# Editing an antibody Fv against a Ner DNA-binding domain

The target is a Ner winged helix-turn-helix DNA-binding domain-containing protein from Gammaproteobacteria.

Target sequence: MMQQDWQSADIIAALKKRGTLLTAVSRNAGLASSTLTNALNRRWPKGERLIAEALGIAPEQIWPSRYR

Starting Fv, numbered sequentially along each chain: VH: QVQLVQSGAEVKKPGASVKVSCKASGYTFTSYAIHWVRQAPGQGLEWMGTIRPNNGKANYAQKFQGRVSMTRDTSTSTVYMELSSLRYEDTAVYYCARLLGDDYDYFGRETTRVRDYWGQGTLVTVSS VL: QSVLTQPASVSGSPGQSITISCTGTSSDFDESDPVSWYQQHPGKAPKLMIYEVSKRASGVSSRFSGSKSGNTASLTISGLQAEDEADYYCFSFLDGFTHVFGGGTKLTVL

Predicted complex (target, then binder):
């Protein structure tokens, strides 16, 4: 394995550097404010894609272990 | 108090277009997606699409792709839904809604509880 | 038809429990995907009852509960009352900022 999964804290920090928050990404997708936290805690491909889009990278770059 | 107030009923001929407005108040307009949902007489709820007020991007149900346009005006806190090439089966009540969102307490403060807010609905009748 | 399949109708007697199902495919509605449930009385706008599978919306009675196993979500209403007679819709996130309602279930309280 060339890379490990990002830690949740690093995902949150990366979103903040891009001028947004996980709760904002969630609300603007039409989900409840806390719903995208579920993607940090467990495999949820649709939620992972929303976060990845907000970061401008592929979801397998964030969670390599979930996409093997 | 979150409110979504829609424009009035419309009667249109087949082949025309209709544009329904939805003015939001009582919350930060750019913080929540607005959904459009329609319901034909005696039928179920049909999701049409969303508009993201923060960037103006919209996403549509495949059935409406090519016939629907959703836009917003942040200066008036208003979203619009335009449906073109109208057919008789487009006769329906059209709702704008915040389908999921944070609730407000007695003092008007956001809470972690969740609820929905719906416009009053706009009847669009397609008739010769 | 909707990608989320619900029975057209269910019925129950006052005081009993009923369950309304909502089933999709593994590609559109797998075990990780959330579901919400909306209640609609005739002539009124819908009202959110359950979100994220099992969480009750603000002000919703504990008689309403939700669950999901695999590709099937369930709304359970215990202690049926006359005012529970309504249409019920499941609702889920599909991908790419899109969503879908189930076809709806008419609940009759006999």
């Amino acid at each position: 394995m060339m890379q490990q999964d990002w830690q949740s804290a690093d995902i949150i920090a990366a979103l903040k550097k891009r001028g947004t928050l996980l709760t904002a990404v969630s609300r603007n997708a039409g989900l409840a404010s806390s719903t995208l936290t579920n993607a940090l805690n467990r495999r949820w491909p649709k939620g992972e894609r929303l976060i990845a889009e907000a970061l401008g990278i592929a979801p397998e770059q964030i969670w390599p272990s979930r996409y093997r | 108090q979150v409110q979504l107030v829609q424009s009035g009923a419309e009667v249109k001929k087949p082949g025309a277009s209709v544009k329904v407005s939805c003015k939001a108040s009582g919350y930060t307009f750019t913080s929540y997606a607005i959904h459009w949902v329609r319901q034909a007489p005696g039928q179920g709820l049909e999701w049409m699409g969303t508009i993201r007020p923060n960037n103006g991007k919209a996403n549509y149900a495949q059935k409406f792709q090519g016939r629907v346009s959703m836009t917003r005006d942040t200066s008036t806190s208003t979203v619009y839904m335009e449906l073109s090439s109208l057919r008789y089966e487009d006769t329906a009540v059209y709702y704008c809604a915040r389908l999921l969102g944070d609730d407000y307490d007695y003092f008007g403060r956001e809470t972690t509880r969740v609820r929905d807010y719906w416009g009053q609905g706009t009847l669009v009748t397609v008739s010769s | 038809q909707s990608v989320l399949t619900q029975p057209a109708s269910v019925s129950g007697s006052p005081g009993q429990s009923i369950t309304i199902s909502c089933t999709g495919t593994s590609s559109d509605f797998d075990e990780s995907d959330p579901v919400s449930w909306y209640q609609q009385h005739p002539g009124k706008a819908p009202k959110l009852m359950i979100y994220e599978v099992s969480k009750r919306a603000s002000g919703v009675s504990s008689r309403f509960s939700g669950s999901k196993s695999g590709n099937t979500a369930s709304l359970t209403i215990s202690g049926l009352q006359a005012e529970d007679e309504a249409d019920y819709y499941c609702f889920s996130f599909l991908d790419g900022f899109t969503h879908v309602f189930g076809g709806g279930t008419k609940l009759t309280v006999l």

All structures and outcomes here are computed predictions, not measurements.

## Trial 1

With light Phe93→Leu + light Leu94→Gly in place, predicted binding is stronger than for the starting design. In CDR-L3, Leu93 keeps contact with target Leu31 and the backbone hydrogen bond to Lys46, trading Leu50 for Trp44. Light 94 only grazes Lys46 either way, and light Asp95 loses its salt bridge to target Arg49. The smaller leucine may fit better, but neither edit is tested alone. This design becomes the template for further edits.

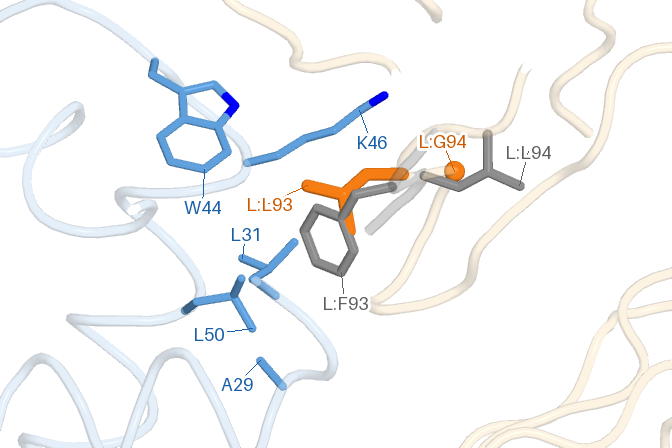
Light Phe93→Leu + Leu94→Gly near target Leu31, Trp44, Lys46 and Leu50, with old side chains gray, new ones orange and target residues blue. The close-ups each come from a single predicted structure, whose polar contacts are dashed; a bond that most other predictions lack is treated as absent in the text.

## Trial 2

Heavy Arg52→Asp + light Asp33→Trp + light His99→Trp strongly disfavors predicted binding, so the template stays. No reliable complex emerges. In the template, heavy Arg52 pairs with target Glu53 and light Asp33 with target Lys46, so removing both charge matches is a plausible cause.

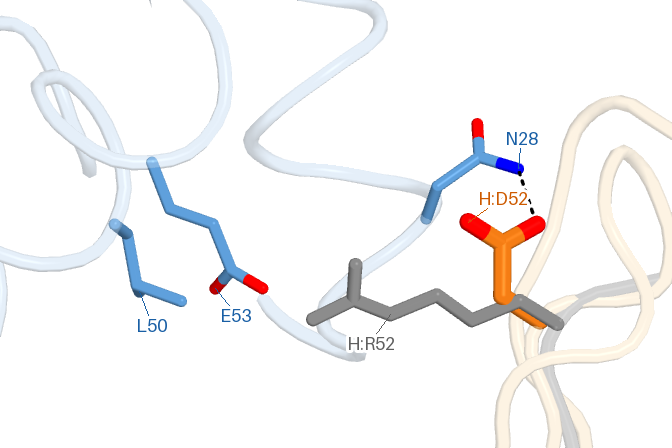
Heavy Arg52→Asp with target Asn28, Leu50 and Glu53.

## Trial 3

The heavy Asn54→Tyr + light Lys55→Gln + light His99→Leu mutant is expected to bind far less avidly than the template and is dropped. Heavy Tyr54 rests against target Asn28, light 55 loses its faint touch on Ser34, and light Leu99, like histidine, only skims Ala29 and Gly30. Heavy Ala33 loses its backbone hydrogen bond to target Arg27, which may be the costly change.

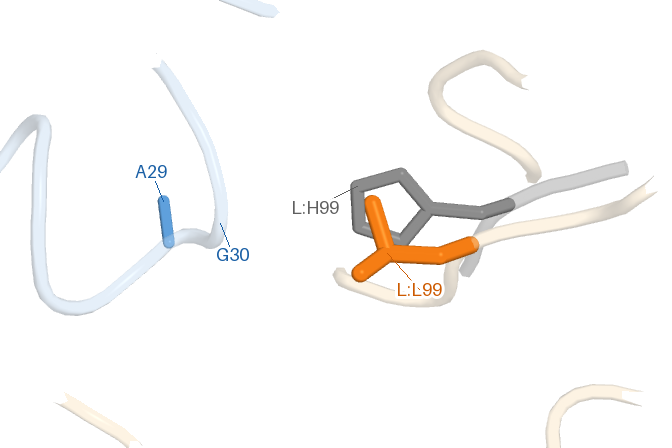
Light His99→Leu beside target Ala29 and Gly30.

## Trial 4

With heavy Tyr32→His + light His99→Phe, predicted binding improves, giving a new template. Heavy 32 lies against target Arg27 with either ring. Light Phe99 settles onto target Gly30 and Leu31, where histidine made only glancing contact with the loop. Glycine leaves its backbone exposed to a flat, nonpolar ring, making Phe99 the likelier contributor.

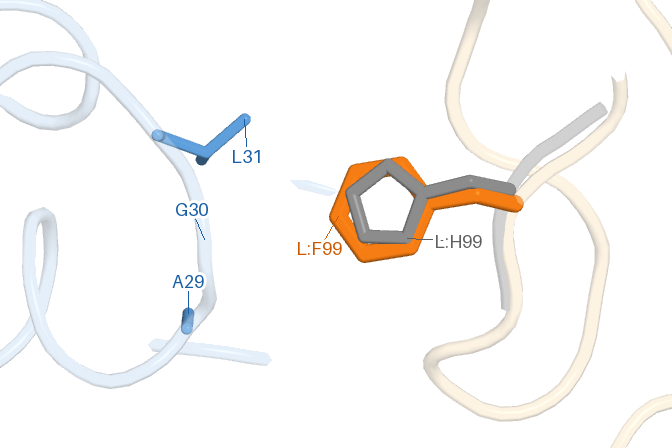
Light His99→Phe beside target Ala29, Gly30 and Leu31.

## Trial 5

With heavy Leu100→Val + heavy Tyr104→Asn in place, predicted binding is about the same, and the template stands. In CDR-H3, position 100 exchanges target Leu31 for Ala32, while 104, previously free of lasting contact, brushes Arg27. One small hydrophobic contact seems to substitute for another.

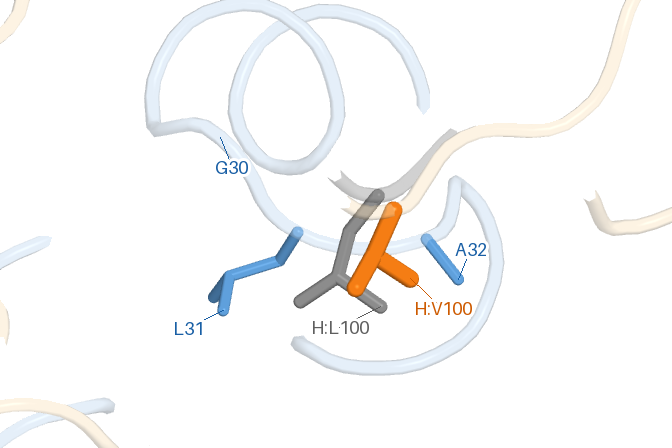
Heavy Leu100→Val near target Gly30, Leu31 and Ala32.

## Trial 6

Heavy Thr30→Val + heavy Ala33→Gln + heavy Glu110→Gly strongly disfavors modelled binding and is set aside. Gln33 reaches target Asn28, Ala29 and Gly30, but gives up alanine's backbone-to-backbone hydrogen bond with Arg27. Heavy Asn54 also slips off Asn28, while heavy 30 and 110 had little contact to lose. A small residue at heavy 33 probably lets the backbones approach.

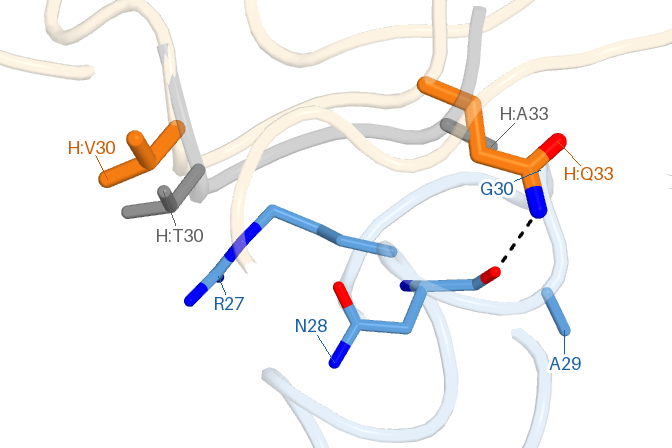
Heavy Ala33→Gln + Thr30→Val along target Arg27 to Gly30.

## Trial 7

The light Asp33→Tyr + light Leu93→Gln + light Phe97→Leu mutant is predicted to bind far less avidly, leaving the template unchanged. Tyr33 still touches target Trp44 and Lys46, without aspartate's hydrogen bond or salt bridge. Polar Gln93 loses target Leu31 and Trp44, and the shorter Leu97 keeps Leu50 but not Arg49 or Glu53. Charge pairing and nonpolar coverage erode together.

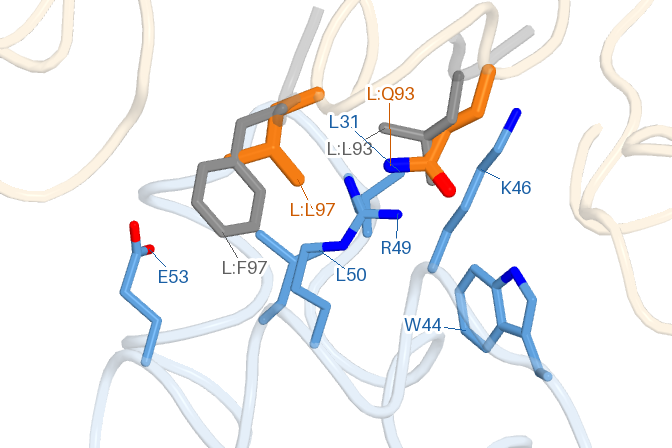
Light Leu93→Gln + Phe97→Leu with target Leu31, Trp44, Lys46, Arg49, Leu50 and Glu53.

## Trial 8

With light Asp33→Arg + light Asp95→Glu, predicted binding suffers badly, and neither edit is kept. The binder finds no dependable placement. Light 95 keeps its charge and was only marginally in contact, so the likelier problem is a positive Arg33 where aspartate paired with target Lys46.

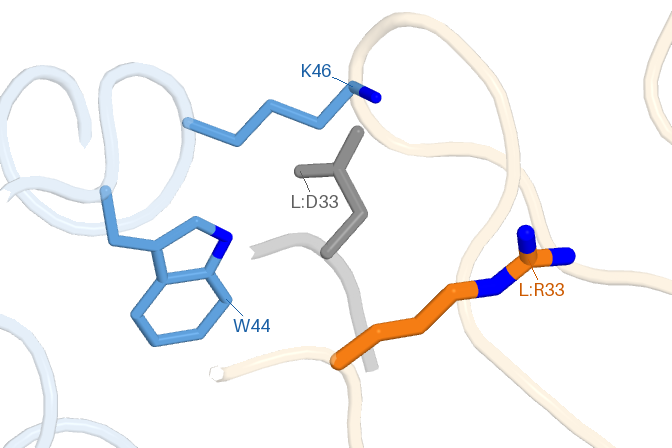
Light Asp33→Arg with target Trp44 and Lys46.

## Trial 9

With heavy Asn54→Asp + light Asp33→Ala in place, predicted binding is weaker than for the template, which remains. Heavy Asp54 hydrogen-bonds to target Asn28, where asparagine simply rested. Light Ala33, however, loses the Lys46 salt bridge and Trp44 hydrogen bond, and heavy Arg52 parts from target Glu53. New contacts at target Gly30 and Ala32 apparently do not compensate.

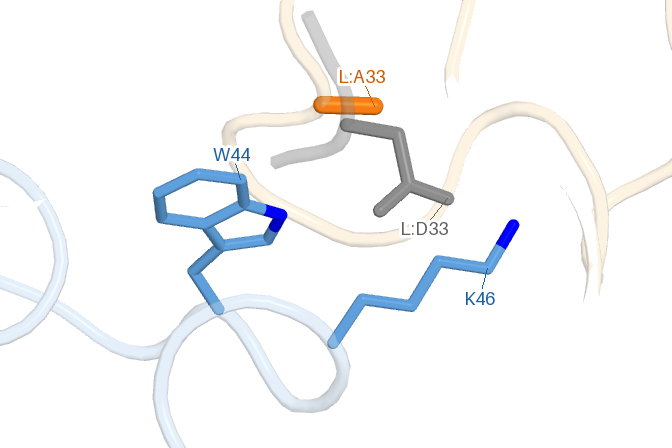
Light Asp33→Ala beside target Trp44 and Lys46.

## Trial 10

Light Ser32→Ala + light Gly94→Thr has a roughly neutral influence on predicted binding and is not adopted. Ala32 stays against target Trp44 but lacks serine's hydrogen bond to the Arg43 backbone, while Thr94 gains a backbone hydrogen bond to Lys46. These may offset each other, or both matter little.

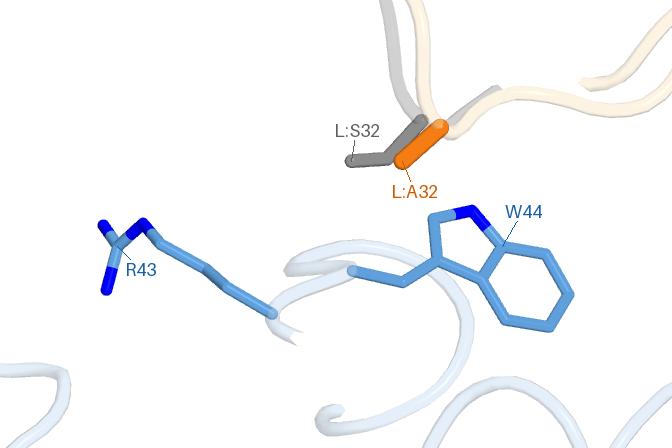
Light Ser32→Ala beside target Arg43 and Trp44.

## Trial 11

The heavy Thr30→Ile + light Leu93→Arg mutant is expected to bind far less avidly and is discarded. Heavy 30 loses only a faint touch on target Asn28. Light Arg93 leaves Trp44 and reaches Ala29 and Gly30, with the binder docked differently. Its charge lies near target Lys46, suggesting repulsion where leucine sat comfortably.

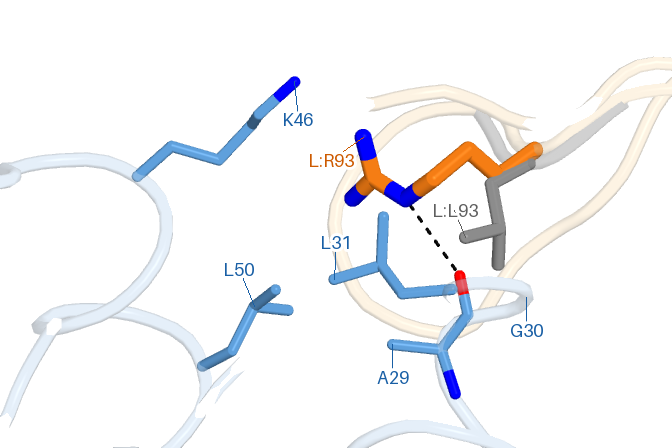
Light Leu93→Arg near target Leu31 and Lys46, with the old binder laid onto the new pose.

## Trial 12

With light Glu31→Trp + light Asp33→Val + light Gly94→Phe, predicted binding suffers heavily, so the template holds. Trp31 finds target Arg42 and Phe94 makes a backbone hydrogen bond to Lys46, but Val33 cannot supply aspartate's polar bonds. The binder shifts, separating light Leu93 from target Leu31 and light Glu52 from Asn38. Added aromatic bulk seems a poor replacement for the salt bridge.

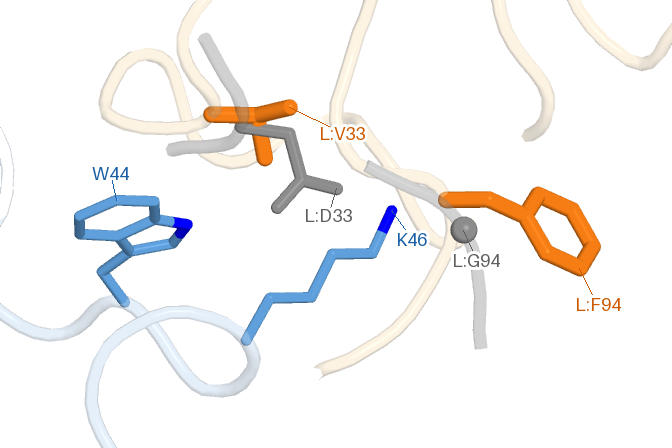
Light Asp33→Val + Gly94→Phe near target Trp44 and Lys46.

## Trial 13

With light Pro34→Val + light Glu52→Gln in place, predicted binding is much weaker, and both are dropped. Val34 keeps target Trp44 and adds Leu31. In CDR-L2, Gln52 loses glutamate's hydrogen bonds to target Thr35 and Asn38, suggesting that this helix prefers a charged acceptor. Backbone hydrogen bonds to target Arg27, Arg43 and Lys46 also disappear, though light Asp28 gains a salt bridge to Lys46.

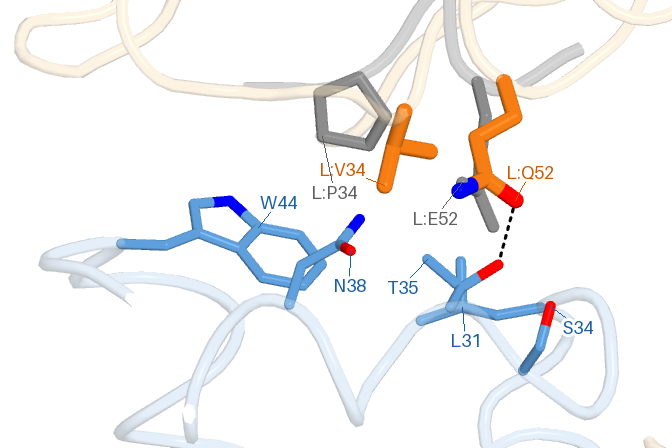
Light Glu52→Gln + Pro34→Val with target Leu31, Ser34, Thr35, Asn38 and Trp44.

## Trial 14

Heavy Glu110→Ser + light Ser32→Leu + light Tyr51→Asn disfavors predicted binding and is not carried forward. Heavy 110 remains uninvolved. Light Leu32 trades the bond to target Arg43 for contact with Arg42, and framework Asn51 hardly reaches Ala32, which tyrosine covered. Light Glu52 loses target Asn38. These losses seem to outweigh gains that include a salt bridge from light Glu31 to target Arg42.

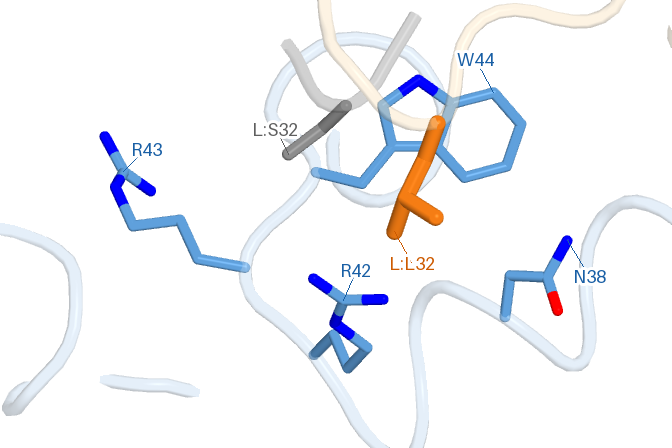
Light Ser32→Leu near target Asn38, Arg42, Arg43 and Trp44.

## Trial 15

The heavy Ser31→Asn + heavy Asp102→Tyr + light Leu93→Arg mutant is predicted to bind far less avidly and is rejected. In an altered pose, heavy 31 moves its backbone bond from target Arg27 to Asn28, and heavy 102 leaves Ser33 for Arg27. Light Arg93 again sits near target Lys46, strengthening the case for repulsion.

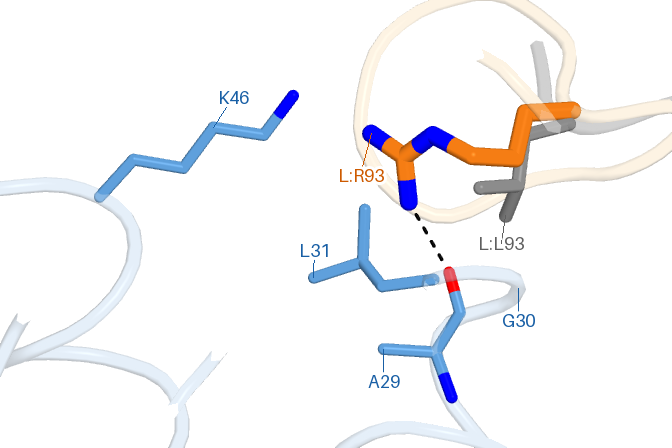
Light Leu93→Arg near target Gly30, Leu31 and Lys46, with the old binder overlaid on the new pose.

## Trial 16

With heavy Asp102→Leu + light Asp28→Ala + light Phe99→Glu, predicted binding suffers severely, and the template is retained. The complex is too uncertain to read. Heavy Leu102 cannot reproduce aspartate's hydrogen bond to target Ser33, and light Glu99 would put a charge against nonpolar Gly30 and Leu31. Light 28 bonded to Lys46 through backbone, so its role is less clear.

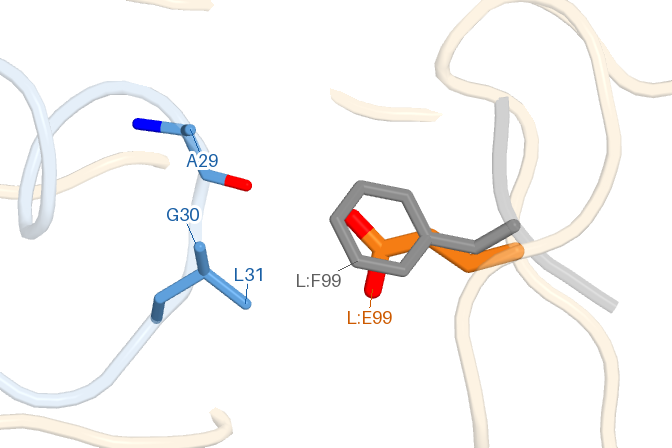
Light Phe99→Glu with target Ala29, Gly30 and Leu31.

## Trial 17

With heavy His32→Tyr + light Asp28→Asn + light Pro34→Leu in place, predicted binding is stronger, and this becomes the template. Each position keeps its target partner: Arg27, Lys46 and Trp44, respectively. Heavy His35 gains a hydrogen bond to the target Gly30 backbone, heavy Leu100 reaches Ala32, and light Ser32 switches from Arg43 to Arg42. Light Asp33 loses its Trp44 hydrogen bond, and light Tyr51 leaves Ala32. These contacts do not clearly explain the gain.

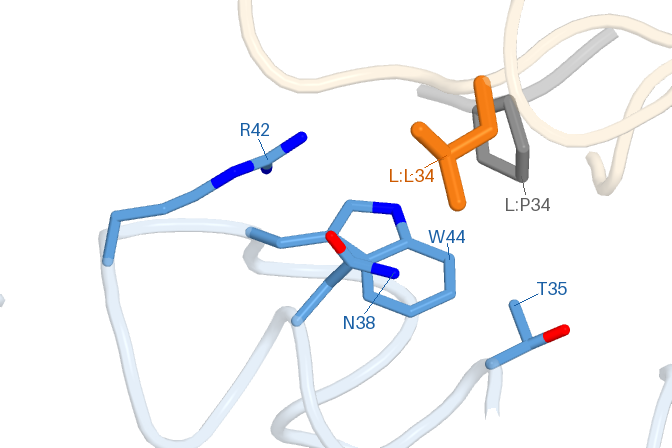
Light Pro34→Leu near target Thr35, Asn38, Arg42 and Trp44.

## The final design

The best design is that of trial 17: VH: QVQLVQSGAEVKKPGASVKVSCKASGYTFTSYAIHWVRQAPGQGLEWMGTIRPNNGKANYAQKFQGRVSMTRDTSTSTVYMELSSLRYEDTAVYYCARLLGDDYDYFGRETTRVRDYWGQGTLVTVSS VL: QSVLTQPASVSGSPGQSITISCTGTSSNFDESDLVSWYQQHPGKAPKLMIYEVSKRASGVSSRFSGSKSGNTASLTISGLQAEDEADYYCFSLGDGFTFVFGGGTKLTVL

It carries light Asp28→Asn + Pro34→Leu + Phe93→Leu + Leu94→Gly + His99→Phe, with heavy 32 back to tyrosine. Its interface is confidently modelled, and its predicted binding is far stronger than at the start.

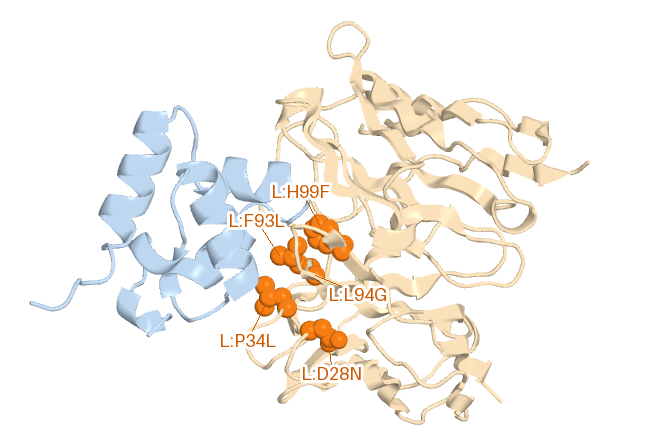
The final complex, with the target pale blue, the binder pale orange and side chains that differ from the start as orange spheres.

## What this target wants

Since edits came in groups, preferences at single positions are inferences.

The predictions favor complementary charges. Light Asp33 pairs with target Lys46, and every design replacing it fares worse. In the final model, light Asp30 and Glu31 meet target Arg43, light Asp95 meets Arg49, and heavy Arg52 and Lys57 meet Glu53.

They also favor well-fitted nonpolar side chains: light Phe99 over target Gly30 and Leu31, light Leu93 against Lys46, light Leu34 against Trp44, and light Phe97 across Arg49, Leu50 and Glu53. Hydrophobicity alone seems insufficient, since designs with leucine or tryptophan at light 99, or valine at light 34, do poorly.

For hydrogen bonding, they favor a small heavy Ala33 at the target Arg27 backbone, light Glu52 at Thr35 and Asn38, and heavy Asp102 at Ser33. Heavy 32 accepts tyrosine or histidine, and heavy 100 leucine or valine.

The predictions argue against positive charge near target Lys46 from light 33 or 93, acids at heavy 52 or light 99, and a long side chain at heavy 33.